An aspartate exposed on a helix of a bacterial nucleotidyltransferase lay at the centre of the site studied here, with hydrophobic side chains and arginines nearby. The binder was a 126-residue nanobody, numbered sequentially along its chain. All structures and effects reported here came from computational prediction, and none was measured.

Target sequence: MRRDARAYLWDIQQAADAIMRFLDGFDPTTFAENELVYSAVERKFEIIGEALGQLAKVDPDLALRVPDMRDIIAFRNVLIHGYAGIEHRRVWDIAQSALPGLRTVVAELLGDLGR

Starting nanobody: DVQLVESGGGLVQAGGSLRVSCAASGRIDSDDPMGWFRQAPGKEREFVAAINPLLGLTYYADSVKGRFTISRDSAKNTVYLQMNSLKPEDTAVYYCAAGRSLLPSIRRNEKGWDYWGQGTQVTVSS

The two are predicted to dock like this:
């Protein structure tokens, strides 16, 4: 159980950190114009949402400590099932609003579990 | 620009019900979140409820969960707040907000919203 939870939290951390790197040097306009970058960011959000969903199954109390868990999981579903695509400005806005808190809490939870 | 107009406020006895509505005009996306805040005299404005049509989710402050219901009529670009089992503590000016695709951890903050209405008074007498 703890090993599975740690693995999911690690996946979330790696994906969130990757998004931060991918977005470096962009603004909402240049991001929306760069298909390579927004596709990579969207894929990382899919990974985050999937890992959060799995975490919620194996350790629901731990998953509830992750800010915006329900929304991030729902966003993954929109990305996967939205064949027409999503307005890329919305992906940008979600990254700016969600990633700082997500990264902080995930790092704290990983530290707690690694003791 | 977007303009938000609240209506339906008034005086109601404790235990009663009231529905407030907020009509949006201008360039607002049908997927944009809309929400309600309230401010009681001498208190800070606090989050009440929100709806995010893109994600298909609704959100409520703990103090109103189970008593209030937010809904949206996309054809009219209008959001509603059905308030049941009202308490004197619910007395406040209720403000509609719209815009910005922010998650709830930020959306509960006033800064997470682009557009605001002028408010409608709800008074619950004991």
């Amino acid at each position: 159980m703890r090993r599975d939870a740690r693995a999911y939290l690690w996946d979330i951390q790696q994906a969130a950190d990757a998004i931060m790197r991918f977005l470096d040097g962009f603004d909402p306009t240049t991001f929306a114009e760069n298909e390579l970058v927004y596709s990579a960011v969207e894929r990382k959000f899919e990974i985050i949402g999937e890992a959060l969903g799995q975490l919620a199954k194996v350790d629901p109390d731990l998953a509830l400590r992750v800010p915006d868990m329900r929304d991030i999981i729902a966003f993954r579903n929109v990305l996967i099932h939205g064949y027409a695509g999503i307005e890329h400005r919305r992906v940008w806005d979600i990254a700016q609003s969600a990633l700082p808190g997500l990264r902080t809490v995930v790092a704290e939870l990983l530290g707690d579990l690694g003791r | 620009d977007v303009q938000l107009v609240e209506s339906g406020g008034g005086l109601v006895q404790a235990g009663g019900s009231l529905r407030v509505s907020c009509a949006a005009s201008g360039r607002i996306d049908s997927d944009d979140p809309m929400g309600w805040f309230r401010q009681a005299p001498g208190k800070e404005r606090e989050f009440v409820a929100a709806i995010n049509p893109l994600l298909g989710l609704t959100y409520y402050a703990d103090s109103v969960k189970g008593r209030f219901t937010i809904s949206r009529d996309s054809a009219k670009n209008t959001v509603y707040l059905q308030m049941n089992s009202l308490k004197p503590e619910d007395t406040a000016v209720y403000y509609c907000a719209a815009g910005r695709s922010l998650l709830p951890s930020i959306r509960r903050n006033e800064k997470g919203w682009d557009y605001w209405g002028q408010g409608t008074q709800v008074t619950v007498s004991s």

In the starting model, that aspartate, target Asp71, formed a hydrogen bond with binder Tyr59 and a salt bridge with binder Arg107. Binder Leu55 and Leu57 lay against the same helix, while Asp29 and Asp32 of CDR1 paired with target Arg90. Each trial modified the best design so far, termed the parent.

With L54G applied, predicted binding was greatly reduced. Leu54 in CDR2 had rested against target Ile86, and the glycine variant could not be placed reliably on the target. Removing the side chain probably cost hydrophobic contact and loosened the loop.

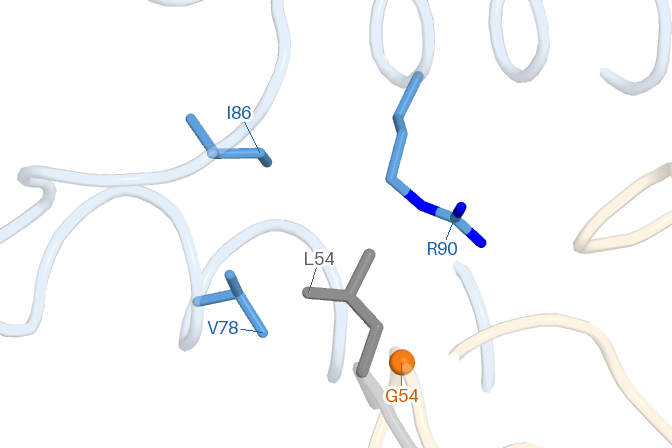
L54G near target Val78, Ile86 and Arg90, with the old side chain in gray, the new residue in orange and the target's residues in blue. Only one of the repeated predictions is pictured each time, with dashes for its possible hydrogen bonds; the text follows the consensus of the predictions, so the two can differ.

D32Q+I106Y appeared to impair predicted binding severely. Binder Asp32 had formed a salt bridge with target Arg90, and Ile106 in CDR3 had touched target Ser97. The variant had no dependable bound model, so the lost charge and the added bulk both remained possible causes.

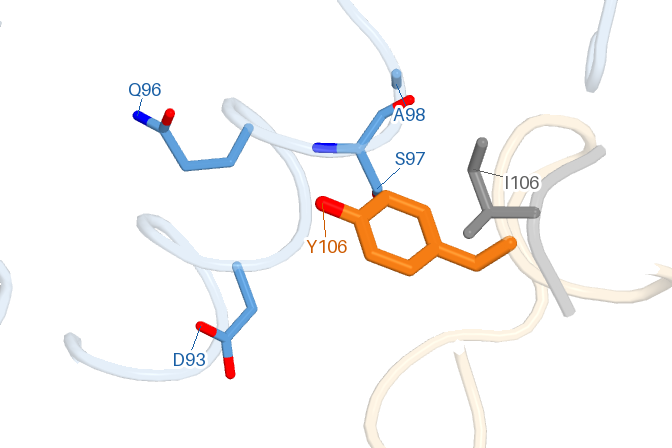
I106Y overlaid on the parent's pose, with target Asp93, Gln96, Ser97 and Ala98.

Carrying L103K, the binder was expected to attach less firmly. Leu103 in CDR3 had lain against target Asp68, Asp71 and Ala98, whereas the lysine reached only Ser97. It formed no salt bridge with either aspartate, suggesting that nonpolar fit mattered more here than opposite charge.

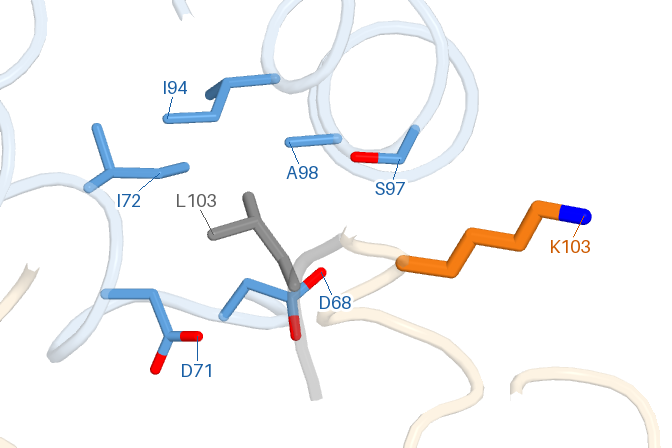
L103K with target Asp68, Asp71, Ile72, Ile94, Ser97 and Ala98.

The R107I variant was predicted to bind less tightly than the parent. The CDR3 arginine's salt bridge with target Asp71 disappeared, and the shorter, uncharged isoleucine made no lasting contact. In this parent, the ion pair apparently helped.

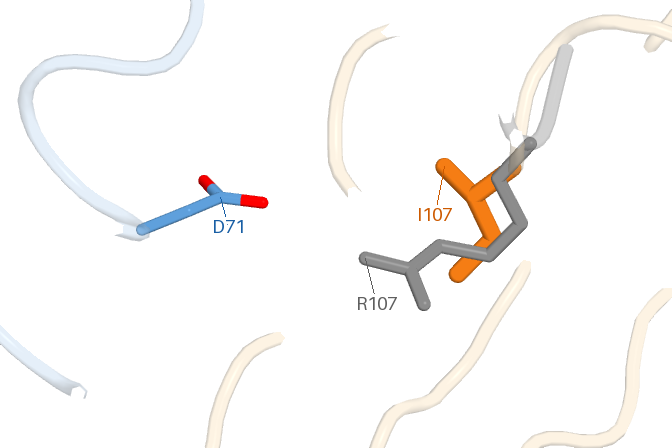
R107I with target Asp71.

With L55Q+S105D applied, modelled binding fell sharply. Leu55 in CDR2 had covered target Asp71, Ala74 and Phe75, and Ser105 in CDR3 had hydrogen-bonded to target Asp68 through both backbone and side chain. The pair put an amide on a largely nonpolar patch and an acid beside an acid, but no reliable complex emerged to distinguish these effects.

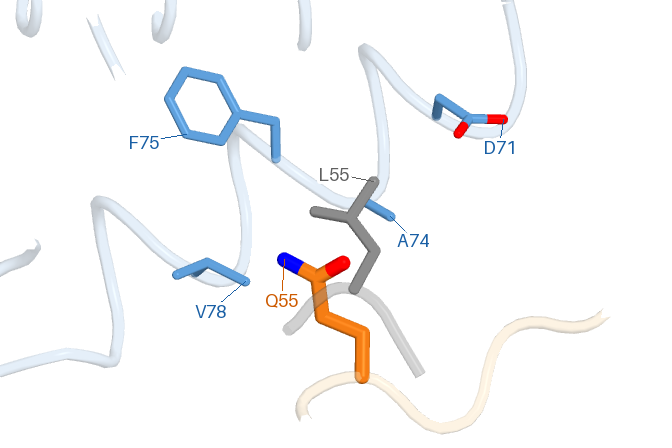
L55Q overlaid on the parent's pose, with target Asp71, Ala74, Phe75 and Val78.

L54M+L103N appeared to weaken binding in the model. Met54 contacted target Phe75 and Arg90 instead of Ile86, while Asn103 traded the leucine's packing for a hydrogen bond to the backbone of target Ser97. The result resembled that of L103K, although the methionine's share was unknown.

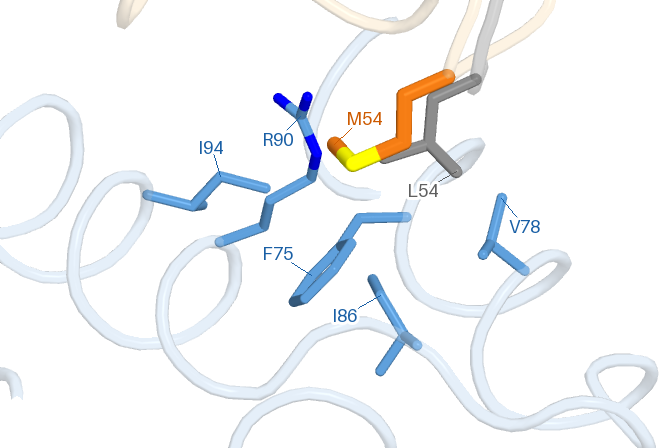
L54M with target Phe75, Val78, Ile86, Arg90 and Ile94.

Carrying Y59T, the binder was predicted to attach far less firmly. Tyr59 in CDR2 had both stacked against target Asp71 and hydrogen-bonded to it. Threonine retained a hydroxyl but was probably too short for either role, and the variant's placement was uncertain.

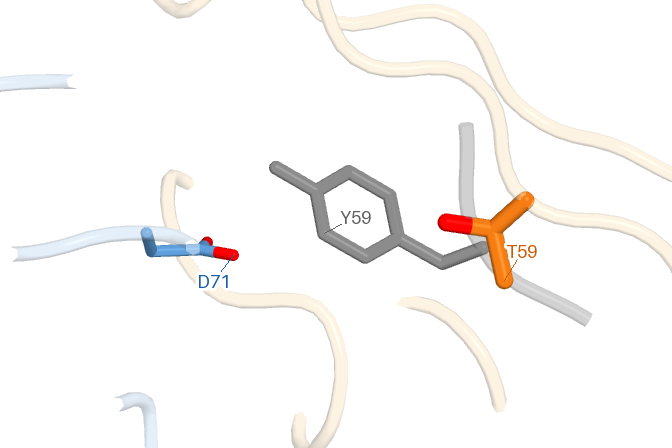
Y59T with target Asp71.

The D31Q+L55V variant was computed to bind less tightly than the parent. Position 31 in CDR1 stayed peripheral, with glutamine grazing target Gly85 as well as Arg90. Val55 kept target Ala74 and Phe75 but no longer reached Asp71, a plausible though unisolated cause of the decline.

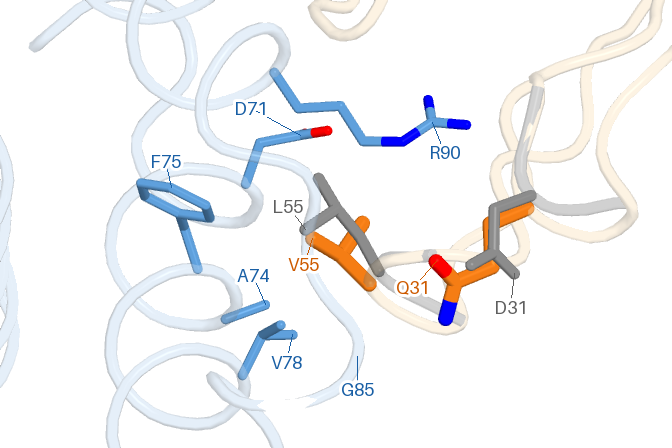
L55V and D31Q with target Asp71, Ala74, Phe75, Val78, Gly85 and Arg90.

With P104F+I106L applied, predicted binding was enhanced, and this variant became the parent. Pro104 in CDR3 had touched target Asp68 and Asp71; phenylalanine kept these and extended to Ile72, Phe75, Ile94 and Ala98. Leu106 gave up the contact with target Ser97. Elsewhere, the backbone of binder Thr58 gained a hydrogen bond to target Arg70, and binder Asp29 was no longer close to the like-charged target Glu87. The ring's coverage of hydrophobic surface offered the likeliest explanation, although neither substitution was tried alone.

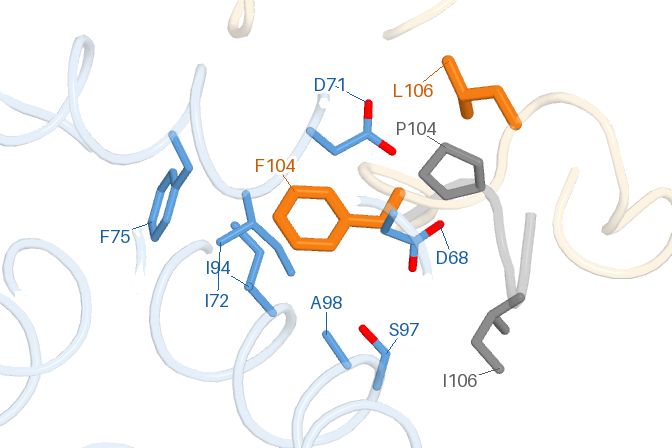
P104F and I106L with target Asp68, Asp71, Ile72, Phe75, Ile94, Ser97 and Ala98.

S105D+R107L appeared to improve predicted binding, and both substitutions were carried forward. Asp105 kept a backbone hydrogen bond to target Asp68 but lost the serine's side-chain bond to it and the backbone bond to Asp71, while bringing two negative charges together. Arg107 had already disengaged in this parent, so leucine, also out of contact, sacrificed no salt bridge. Binder Leu54 now met target Arg90, but Leu103 left target Ile94 and Phe104 left Asp68. Like charges also converged, binder Asp29 with target Glu87 and binder Arg100 with target Arg90. These contacts did not explain the gain.

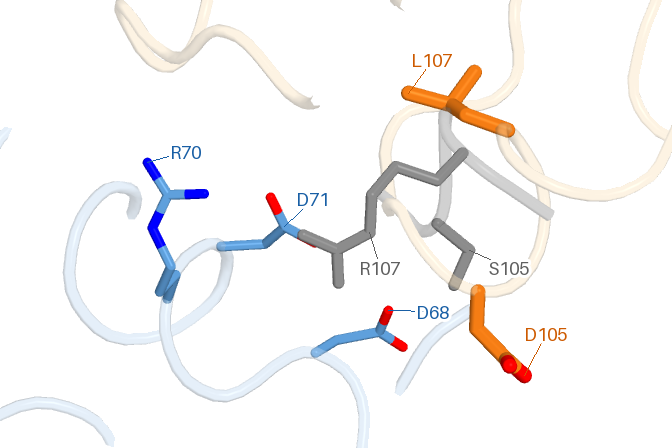
S105D and R107L with target Asp68, Arg70 and Asp71.

Carrying D32E+L55E, the binder was expected to attach much less firmly, and no credible complex was obtained. Glu32 preserved the charge that had paired with target Arg90 but lengthened the side chain. Glu55 placed a carboxylate where leucine had covered target Asp71, Ala74 and Phe75, so repulsion and the cost of burying a charge may have contributed.

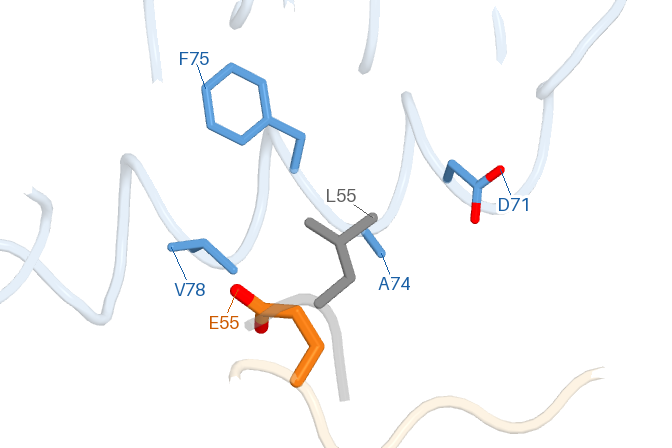
L55E overlaid on the parent's pose, with target Asp71, Ala74, Phe75 and Val78.

The L54F variant was predicted to bind more tightly than the parent and replaced it. Leucine had by then contacted only target Arg90, whereas phenylalanine also engaged Phe75, Val78 and Ile94. The broad ring evidently suited this hydrophobic patch spanning two helices, and the gain could be assigned to a single substitution.

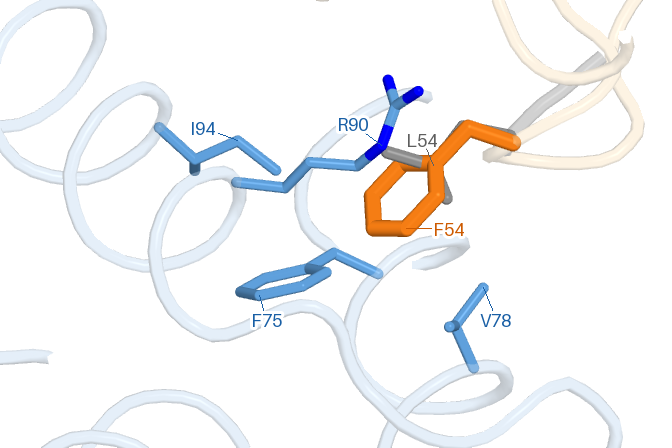
L54F with target Phe75, Val78, Arg90 and Ile94.

With D29S+D31N applied, predicted binding was essentially maintained, and the parent was kept. Ser29 lost the salt bridge to target Arg90 but also removed the like charge near target Glu87, changes that may have cancelled. Asn31 merely brushed Arg90, as the aspartate had.

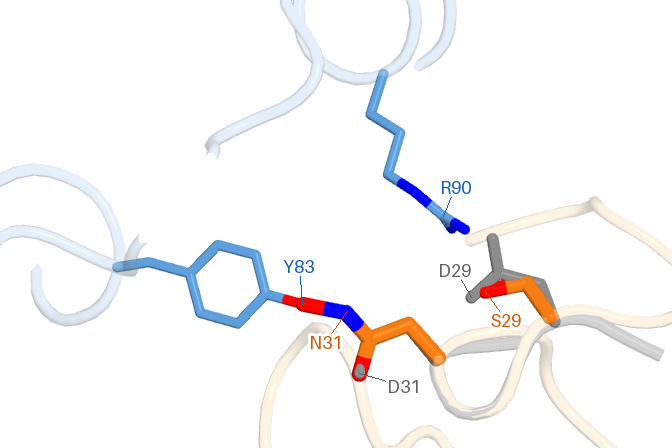
D29S and D31N with target Tyr83 and Arg90.

F54D+L102M appeared to impair modelled binding markedly, leaving no trustworthy pose. Binder Phe54 and the CDR3 residue Leu102 had both lain against target Arg90 and Ile94. Replacing the ring with a small acid was the more drastic change and agreed with the earlier preference for nonpolar bulk at position 54, but an effect of methionine was not excluded.

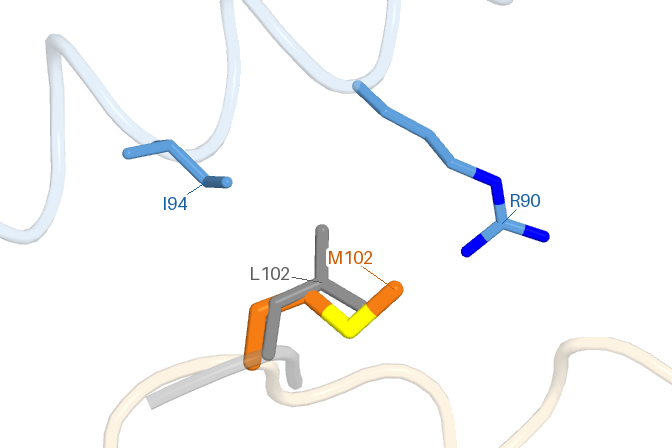
L102M overlaid on the parent's pose, with target Arg90 and Ile94.

Carrying D31F+L55I, the binder was predicted to attach less firmly. Phe31 still only skimmed target Arg90, and Ile55 retained target Asp71 and Phe75 but lost Ala74. As with valine, branching close to the backbone may have fitted this helix less well than leucine did.

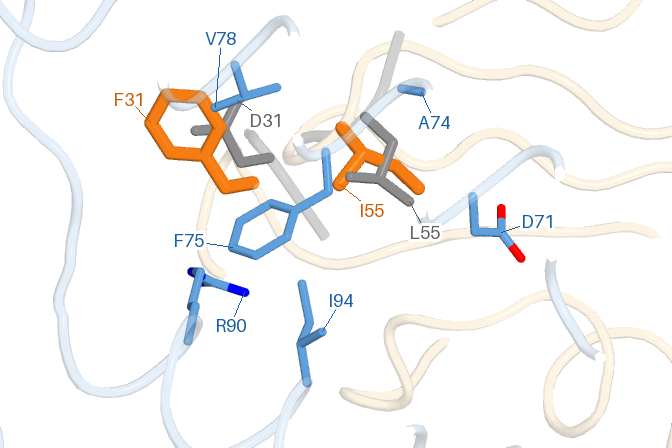
L55I and D31F with target Asp71, Ala74, Phe75, Val78, Arg90 and Ile94.

The best design overall combined L54F+P104F+S105D+I106L+R107L. Its interface was modelled with confidence, and its predicted binding was far better than that of the starting nanobody.

Final nanobody: DVQLVESGGGLVQAGGSLRVSCAASGRIDSDDPMGWFRQAPGKEREFVAAINPFLGLTYYADSVKGRFTISRDSAKNTVYLQMNSLKPEDTAVYYCAAGRSLLFDLLRNEKGWDYWGQGTQVTVSS

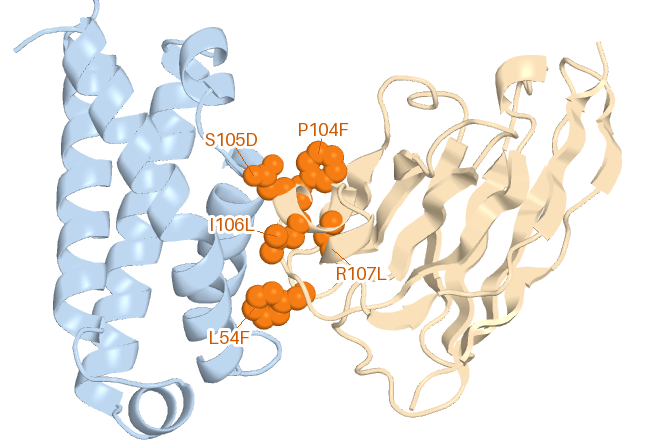
The final complex, with the target in pale blue, the binder in pale orange and the side chains that differ from the start as orange spheres.

Overall, the predictions favored hydrophobic coverage of the target's helices together with hydrogen bonds to target Asp71. On the binder, CDR2 carried much of the interface: an aromatic ring at position 54 against target Phe75, Val78, Arg90 and Ile94, leucine at 55 over Ala74 and Phe75, and tyrosine at 59 reaching Asp71. Leu57 and Leu102 added packing, though neither was varied alone.

In CDR3, the predictions favored leucine at 103 and phenylalanine at 104, the latter accompanied by Leu106. The final model showed Phe104 bonding to target Asp71 through its backbone, so the ring's earlier packing was not a constant feature. The value of Arg107 depended on the parent, and Asp105 was accepted alongside Leu107 despite the nearby target Asp68. In CDR1, Asp32 held a salt bridge to target Arg90, while positions 29 and 31 tolerated small neutral polar residues.

The predictions disfavored glycine at 54, threonine at 59 and lysine at 103. On the weaker evidence of paired substitutions, they also argued against an acid at 54, asparagine at 103, replacement of Asp32, and polar, charged or β-branched side chains at 55.